Client: An arginine projects from a strand of my target, a bacterial HicA family addiction module toxin, and meets the first binding loop of my nanobody.

The target sequence is: MTYTELTRKLRALGCEFMRPSRGSHEIWHNPRVNKSAAIPHHSGDIPKGTLHVILKQLKISREQIEKA

The starting nanobody is: ELQLVESGGGLVQAGGSLTVSCAASGDISGIDIMGWSRQAPGKERELVAEIDSGGSIEYADTVKGRFTISRDNAKNTLYLQMNSLKPEDTAMYYCAALTKIRKHLYLVHWGQGTQVTVSG

Backbone model:
């Protein structure tokens, strides 16, 4: 899953871009649960372990992201 | 567990000044970036200012020249000095810490917030 695909799905689930951060990371926020995660913005696929941590921090299930 | 506690919020007249503080405690190892964000009623949370462990600072354009972020690493405390306050600066101010787990992976932690209200 690329940055573009992930962020499109996160917006569909109600998450918001908040700001850039160091190292080409961005802070994204899930207002429904008041949780945030740092998302790497670079070309290519996000590593599966990194994606898992991002979704866990945002309180988003794999089912939710797949259906989005 | 890392805990962030904000303080120093309050009511202030337009044109006035206020300093808010954020004390970090608990598992503070690994904190790399600290910052302030704010959220006004009915609006999204927005960045105000951020400072990294090396002292590099970024400000939102809306506060540049009026606000100063600083960090006391010995006390594990983050400060935001707010000058020339405007009614549009009215918001809940949240402290954030980004802890580095490994290269390219950070966890984001938030405090509970401190209210700043600018009247007049």
């Amino acid at each position: 899953m690329t940055y573009t695909e992930l962020t499109r799905k996160l917006r569909a689930l109600g998450c918001e871009f908040m700001r850039p951060s160091r190292g080409s990371h961005e802070i994204w926020h899930n207002p429904r649960v008041n949780k945030s995660a740092a998302i790497p913005h670079h070309s290519g696929d996000i590593p599966k372990g990194t994606l898992h941590v991002i979704l866990k921090q945002l309180k988003i299930s794999r089912e939710q992201i797949e259906k989005a | 567990e890392l805990q962030l506690v904000e303080s120093g919020g309050g009511l202030v007249q337009a044109g006035g000044s206020l300093t808010v503080s954020c004390a970090a405690s608990g598992d503070i190892s690994g904190i790399d970036i600290m910052g302030w964000s704010r959220q006004a009623p009915g609006k999204e949370r927005e960045l105000v200012a951020e400072i990294d462990s090396g002292g590099s600072i970024e400000y939102a354009d809306t506060v540049k020249g009026r606000f100063t972020i600083s960090r006391d690493n010995a006390k594990n405390t983050l400060y935001l000095q707010m000058n020339s306050l405007k009614p549009e600066d009215t918001a809940m101010y949240y402290c954030a810490a980004l802890t580095k787990i490994r290269k390219h992976l950070y966890l984001v932690h938030w405090g509970q917030g401190t209210q700043v209200t600018v009247s007049g």

How do they fit together?

Consultant: Every structure and binding effect we discuss is computed rather than measured. Numbering runs sequentially along each chain, without an antibody scheme. Your arginine, target Arg22, lies against binder Ile33 in CDR1. CDR3 reaches across the target's strands at His25 and Ser36 to Ala38, and its helix at Val53 and Gln57. The binder's framework joins in, with Arg45 and Trp110 against target Met18.

Client: Should the variant with binder Ile33 to Glu and Glu50 to Tyr be considered a downgrade from the start?

Consultant: No, a predicted upgrade, and both substitutions carry forward. Position 33 gives up its contact with target Arg22 for a salt bridge to Arg19 and a hydrogen bond to Ser21. In CDR2, Tyr50 rests against Arg19, which Glu50 previously bridged, and binder Ser53 gains a hydrogen bond to Arg22. Offering Arg19 both a charge partner and an aromatic surface plausibly helps, though neither substitution can be credited alone.

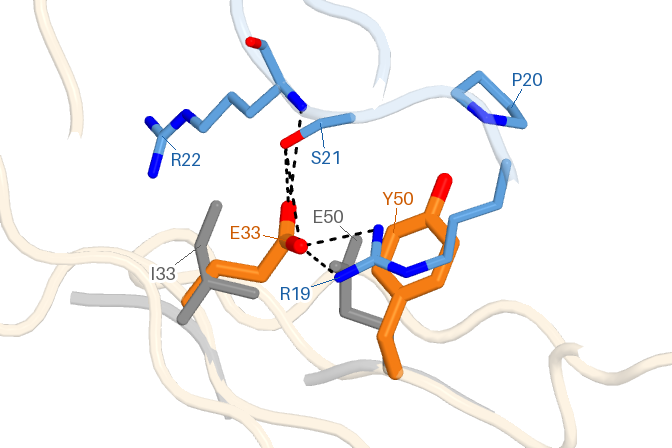
Ile33 to Glu and Glu50 to Tyr, with old side chains gray, new ones orange, and target Arg19, Pro20, Ser21 and Arg22 blue. Here and below, any dashes link polar atoms that lie close in one sampled model; the text goes by what most predictions agree on, which may be fewer bonds.

Client: Relative to the best design so far, would Glu33 to Gln with Leu105 to Trp raise or lower binding?

Consultant: Lower it sharply, the predictions say. No reliable bound arrangement emerges. Gln cannot keep Glu33's salt bridge to target Arg19, and Trp may be too large where CDR3's Leu105 meets target Thr50 and Val53. Either could be responsible.

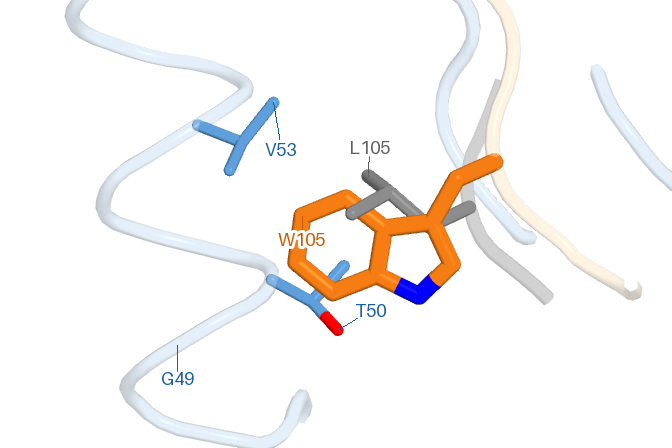
Leu105 to Trp beside target Gly49, Thr50 and Val53.

Client: Is Tyr106 to Phe likely to make the binder stickier?

Consultant: No, predicted binding is about unchanged, so Tyr stays. Both rings lie against target His25, suggesting that the hydroxyl adds little at this CDR3 position.

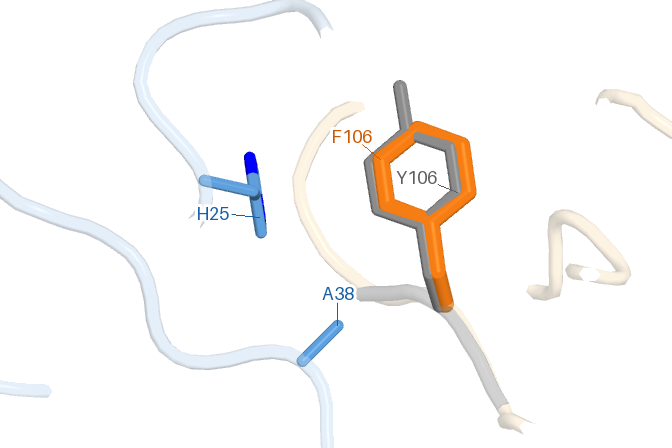
Tyr106 to Phe beside target His25 and Ala38.

Client: Would His104 to Asp count as a downgrade?

Consultant: No, a computed upgrade, and Asp104 joins the best design so far. This CDR3 residue keeps its backbone hydrogen bond to target His25, while binder Asp32 loses a salt bridge to target Arg22. A negative charge may suit this arginine-bearing face, but the contacts don't explain the gain.

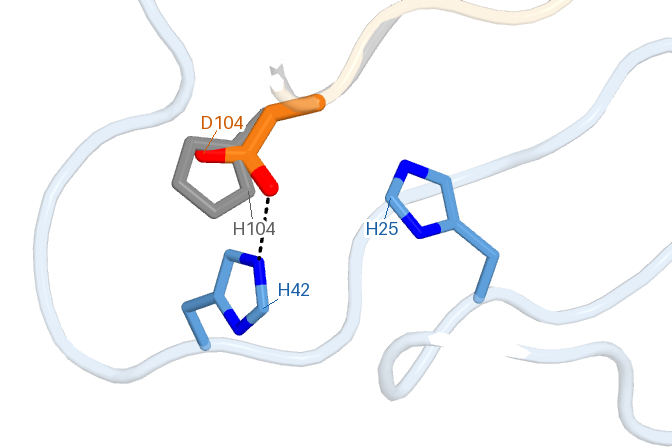
His104 to Asp near target His25 and His42.

Client: Would Asp104 to Ile strengthen or weaken binding?

Consultant: It is expected to weaken it. The backbone bond to target His25 survives, Ile adds contact with target Pro47, and binder Asp32 regains its salt bridge. Added contacts evidently don't guarantee improvement. Asp outdoing both His and Ile is consistent with a preference for negative charge.

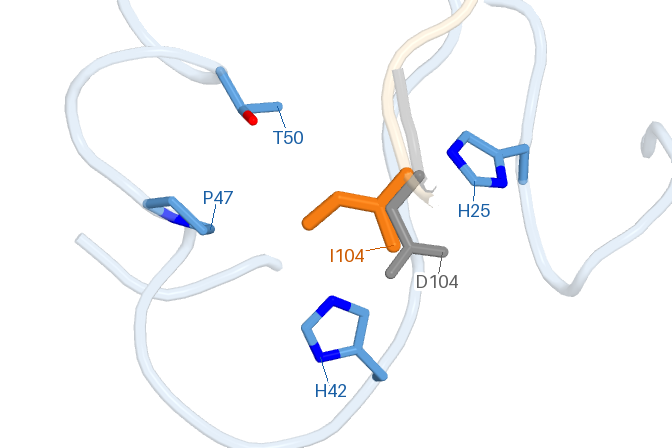
Asp104 to Ile with target His25, His42, Pro47 and Thr50.

Client: Is Val108 to Glu likely to make it stickier?

Consultant: No, far less sticky in the predictions. CDR3's Val108 sits against target Ser36 and Ala37 and makes a backbone hydrogen bond to Gln57. With Glu, the binder cannot be placed confidently, perhaps because burying a charge there is costly.

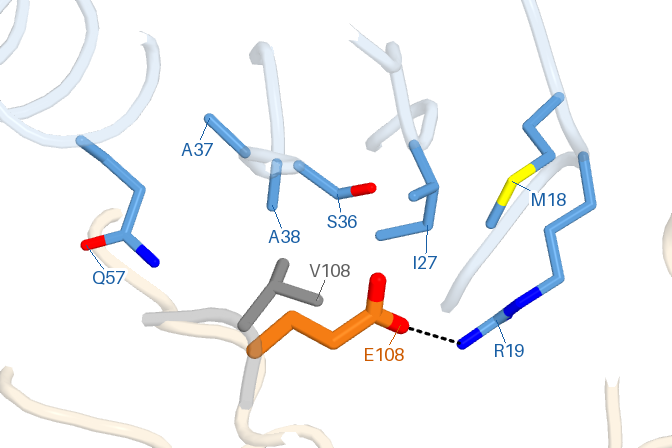
Val108 to Glu among target Ile27, Ser36, Ala37, Ala38 and Gln57.

Client: Should I regard Val108 to Leu as a downgrade?

Consultant: Yes, a large predicted downgrade, again without a dependable complex. Leu is hydrophobic like Val but longer, so the space by target Ser36 and Ala37 probably restricts size or shape. That would account for Glu too.

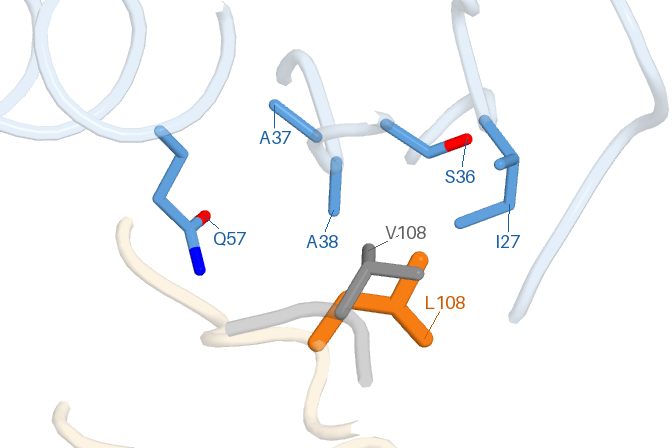
Val108 to Leu among target Ile27, Ser36, Ala37, Ala38 and Gln57.

Client: Would Leu105 to Phe raise or lower binding?

Consultant: Lower it greatly, by prediction. Leu leans on Val53 of the target helix, whereas the Phe variant has no convincing placement. A rigid aromatic ring may not fit there, which also casts suspicion on the earlier Trp.

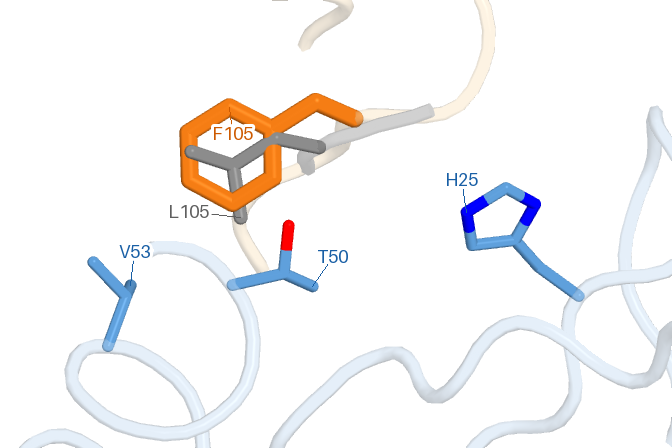
Leu105 to Phe near target His25, Thr50 and Val53.

Client: Might Leu107 to Asn make the binder stickier?

Consultant: No, it is modelled as less sticky. In CDR3, Leu107 lies along target Gln57. Asn hydrogen bonds to that residue instead, and binder Tyr106 adds a backbone bond to it, but binder Trp110 stops packing against target Ser36. The polar bonds apparently don't repay the lost packing.

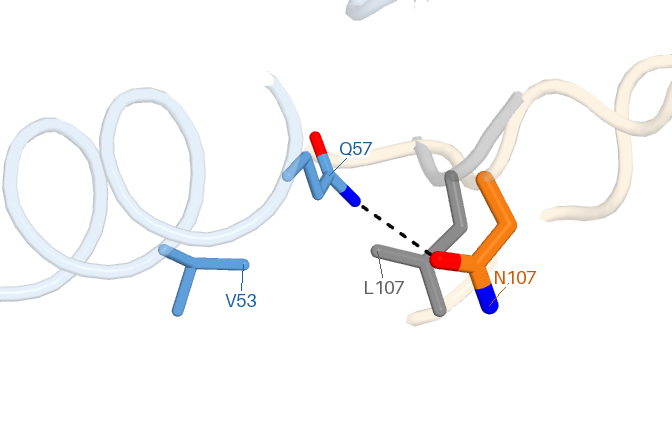
Leu107 to Asn beside target Val53 and Gln57.

Client: Is Leu107 to Tyr a downgrade from the best design so far?

Consultant: Yes, a predicted downgrade. Tyr keeps the contact with target Gln57 and also reaches Val53, while binder Tyr106 again gains a backbone bond to Gln57. Those contacts don't explain the decline.

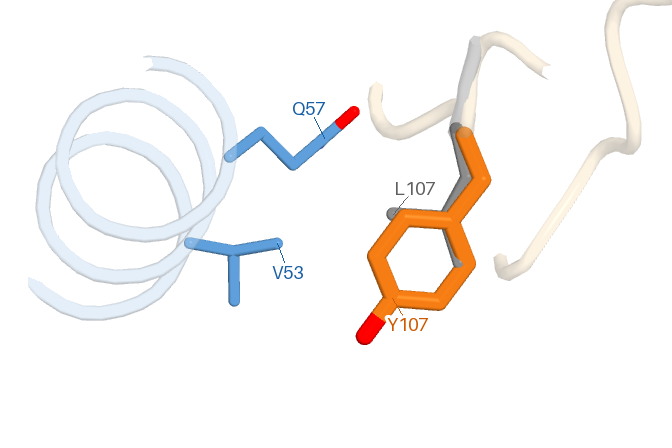
Leu107 to Tyr beside target Val53 and Gln57.

Client: Would Asp52 to Ser move binding up or down?

Consultant: Neither; computed binding stays about level, and Asp remains. In CDR2, Asp52 touches target Arg22, which Ser only grazes. Binder Asp32 recovers its salt bridge to that arginine, possibly compensating.

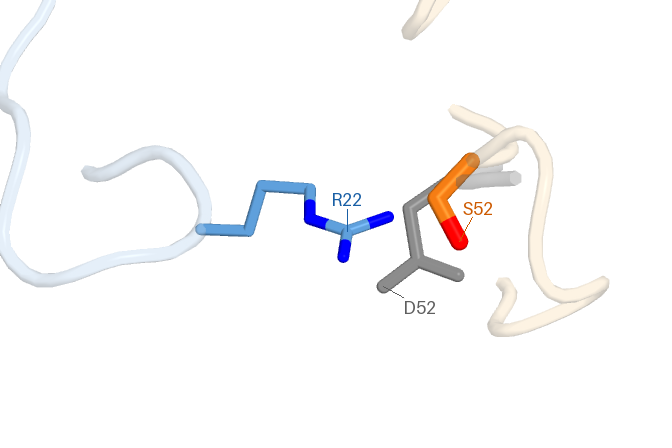
Asp52 to Ser near target Arg22.

Client: Is Leu107 to His likely to give a stickier binder?

Consultant: No, a less sticky one is predicted. His still contacts target Gln57. Binder Asp32 replaces Asp52 against target Arg22, forming a salt bridge, and binder Tyr106 reaches target Ala38. With Asn, Tyr and His all falling short, position 107 seems to prefer a nonpolar, aliphatic side chain.

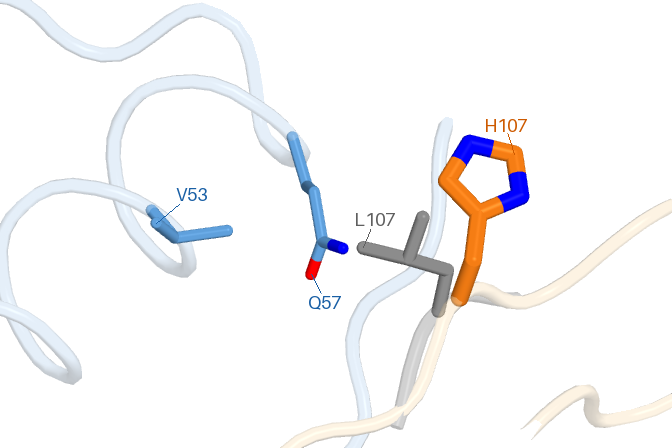
Leu107 to His beside target Val53 and Gln57.

Client: Should Asp32 to Gln be considered a downgrade?

Consultant: No, a large predicted upgrade, and it carries forward. In the design it replaces, CDR1's Asp32 scarcely reaches target Arg22. Gln both hydrogen bonds to that arginine and lies against it. Neighboring Glu33 gains packing with target Ser21 and a hydrogen bond to Arg22's backbone, and binder Arg45 settles against target Asn34. Binder Asp52 and Leu98 lose contact with target Arg22 and Ile27, respectively. Gln's extra reach probably serves better here than Asp's charge.

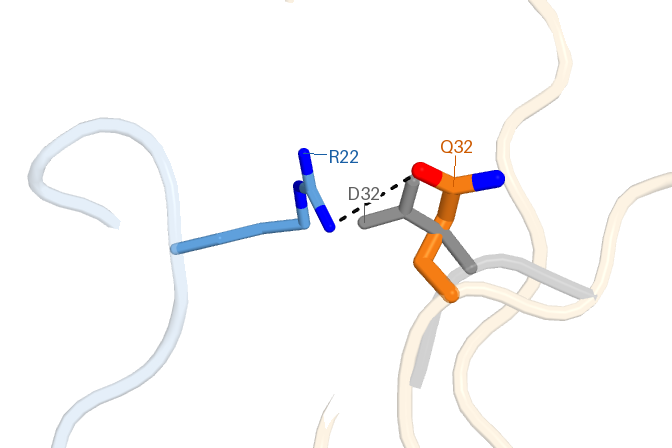
Asp32 to Gln beside target Arg22.

Client: Would Gln32 to Tyr raise or lower binding?

Consultant: Lower it substantially, as modelled. Tyr loses the hydrogen bond and only brushes target Arg22. Binder Leu98 shifts from Arg22 to target Ile27, while binder Tyr106 leaves Arg22 and Val108 leaves Ile27. The bulky ring seems to disrupt the whole group surrounding the arginine.

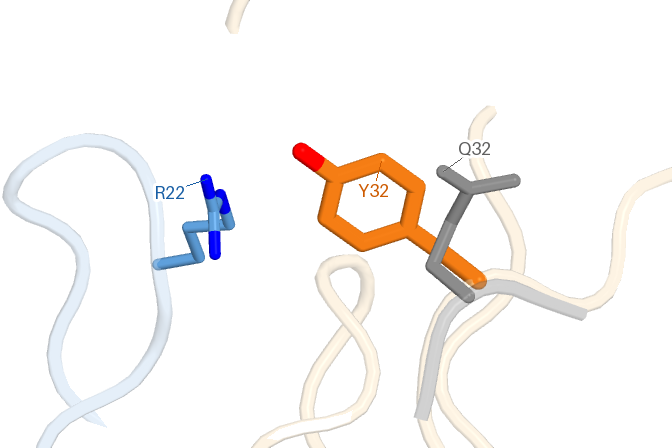
Gln32 to Tyr beside target Arg22.

Client: Would Ser53 to Arg make the binder stickier?

Consultant: No, little change is expected, so Ser stays. This CDR2 serine now hardly meets target Arg22, and Arg finds no lasting partner, suggesting a peripheral position.

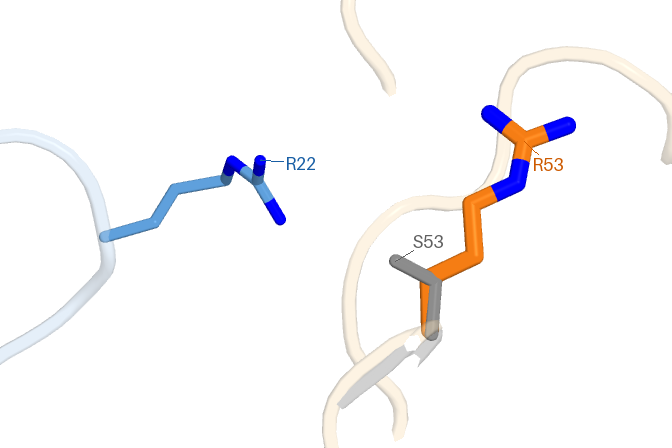
Ser53 to Arg near target Arg22.

Client: Does Leu105 to Ile amount to a downgrade?

Consultant: No, essentially a lateral move in the predictions, and Leu is retained. Both residues sit against target Thr50 and Val53. The helix appears to accept different branching when size and aliphatic character are preserved.

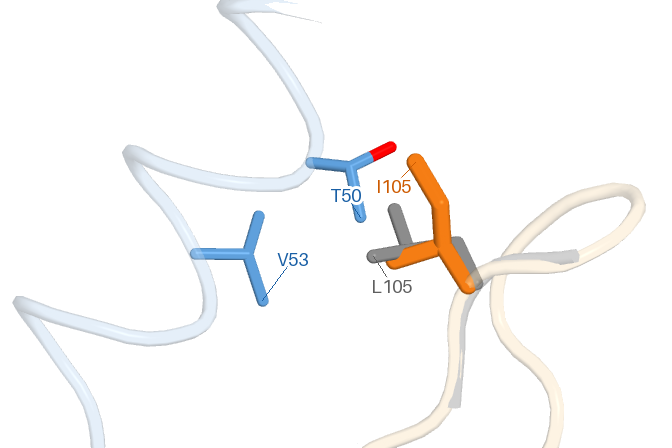
Leu105 to Ile beside target Thr50 and Val53.

Client: Would Leu105 to Gly with Tyr106 to Val raise or lower binding?

Consultant: A steep drop is predicted, with no trustworthy bound structure. Gly removes the side chain that meets target Thr50 and Val53, and Val removes the ring against target Arg22 and His25. Gly might also loosen the loop, but these effects can't be separated.

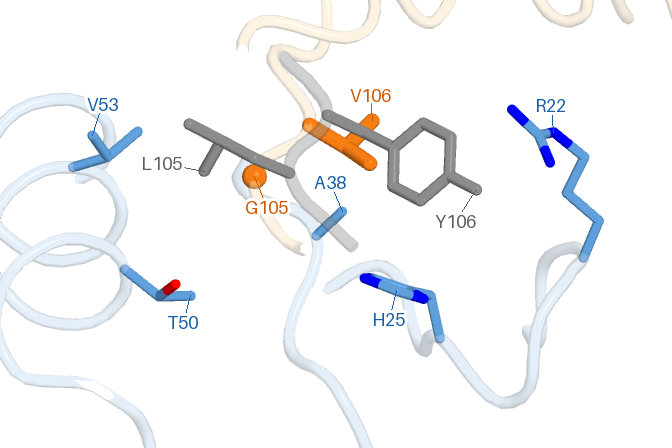
Leu105 to Gly and Tyr106 to Val with target Arg22, His25, Ala38, Thr50 and Val53.

Client: Is Tyr106 to Asn likely to make it stickier?

Consultant: No, it is computed to be less sticky. Where Tyr rests on target Arg22 and His25, Asn merely skims His25, Ala38 and Gln57. Binder Gln32 and Leu98 lose packing with Arg22, and Asp104 loses its backbone bond to His25. New contacts from binder Glu44 to target Pro31 and binder Ser53 to Arg22 apparently don't compensate. The ring probably helps position its neighbors.

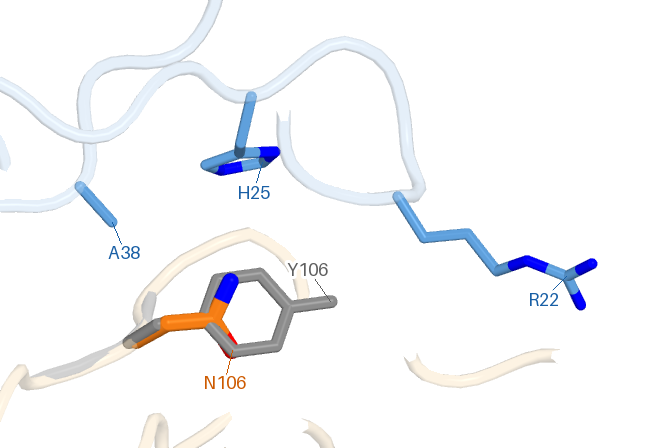
Tyr106 to Asn near target Arg22, His25 and Ala38.

Client: Should Tyr50 to His with Tyr106 to Leu be considered a downgrade?

Consultant: Yes, a severe one by prediction. His50 loses Tyr's hold on target Arg19, and Leu106 touches target His25 and Ala38 but no longer Arg22. Binder Glu33 also loses its contacts with target Ser21 and the Arg22 backbone, although binder Gln32 gains a backbone bond to Arg22 and Leu98 reaches target Ile27. Both tyrosines may support this network, but the variant doesn't isolate either.

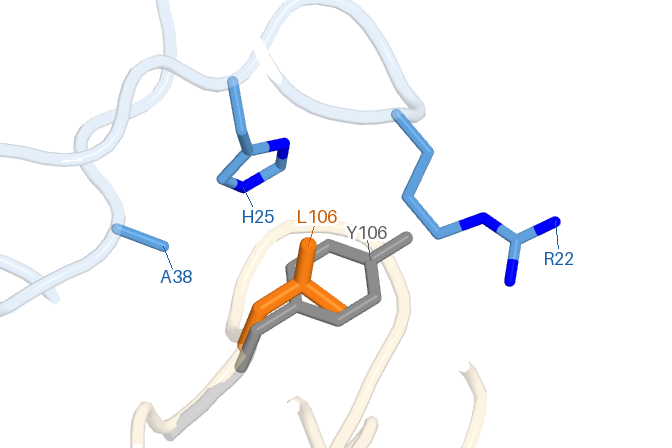
Tyr106 to Leu near target Arg22, His25 and Ala38.

Client: Which design comes out best overall?

Consultant: The one combining Asp32 to Gln, Ile33 to Glu, Glu50 to Tyr and His104 to Asp. It is predicted to bind far better than the start, with a confidently modelled interface.

Its sequence is: ELQLVESGGGLVQAGGSLTVSCAASGDISGIQEMGWSRQAPGKERELVAYIDSGGSIEYADTVKGRFTISRDNAKNTLYLQMNSLKPEDTAMYYCAALTKIRKDLYLVHWGQGTQVTVSG

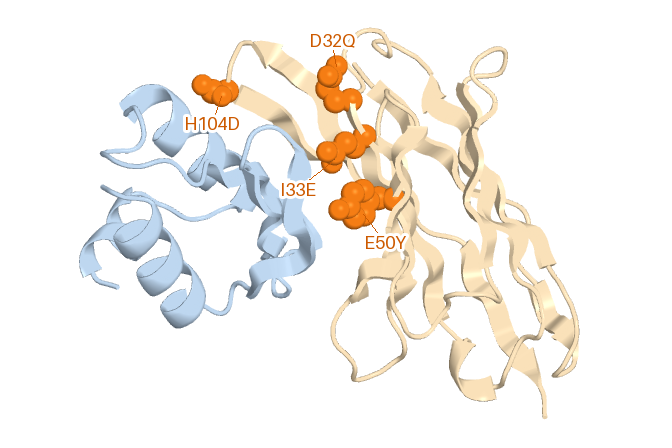
The final complex, with the target pale blue, the binder pale orange and side chains that differ from the start as orange spheres.

Client: What does this target want from a binder?

Consultant: The predictions favor surrounding target Arg19 and Arg22 with both polar partners and packing surfaces. Binder Glu33 bridges to Arg19, with Tyr50 and Leu47 alongside. Binder Gln32 supplies a long amide for Arg22, supported by Leu98 and an aromatic ring at 106 that also covers target His25. Asp is the preferred residue among those tried at binder position 104.

Elsewhere in CDR3, they favor modest aliphatic side chains: Leu or Ile at 105 and Leu at 107 against the target helix, and Val at 108 against its strands. Framework Arg45 and Trp110 cover target Met18 and His29, though no variant tests them.

The predictions argue against Tyr at binder position 32, an aromatic at 105, a small polar residue at 106, polar or aromatic replacements at 107, and longer side chains at 108.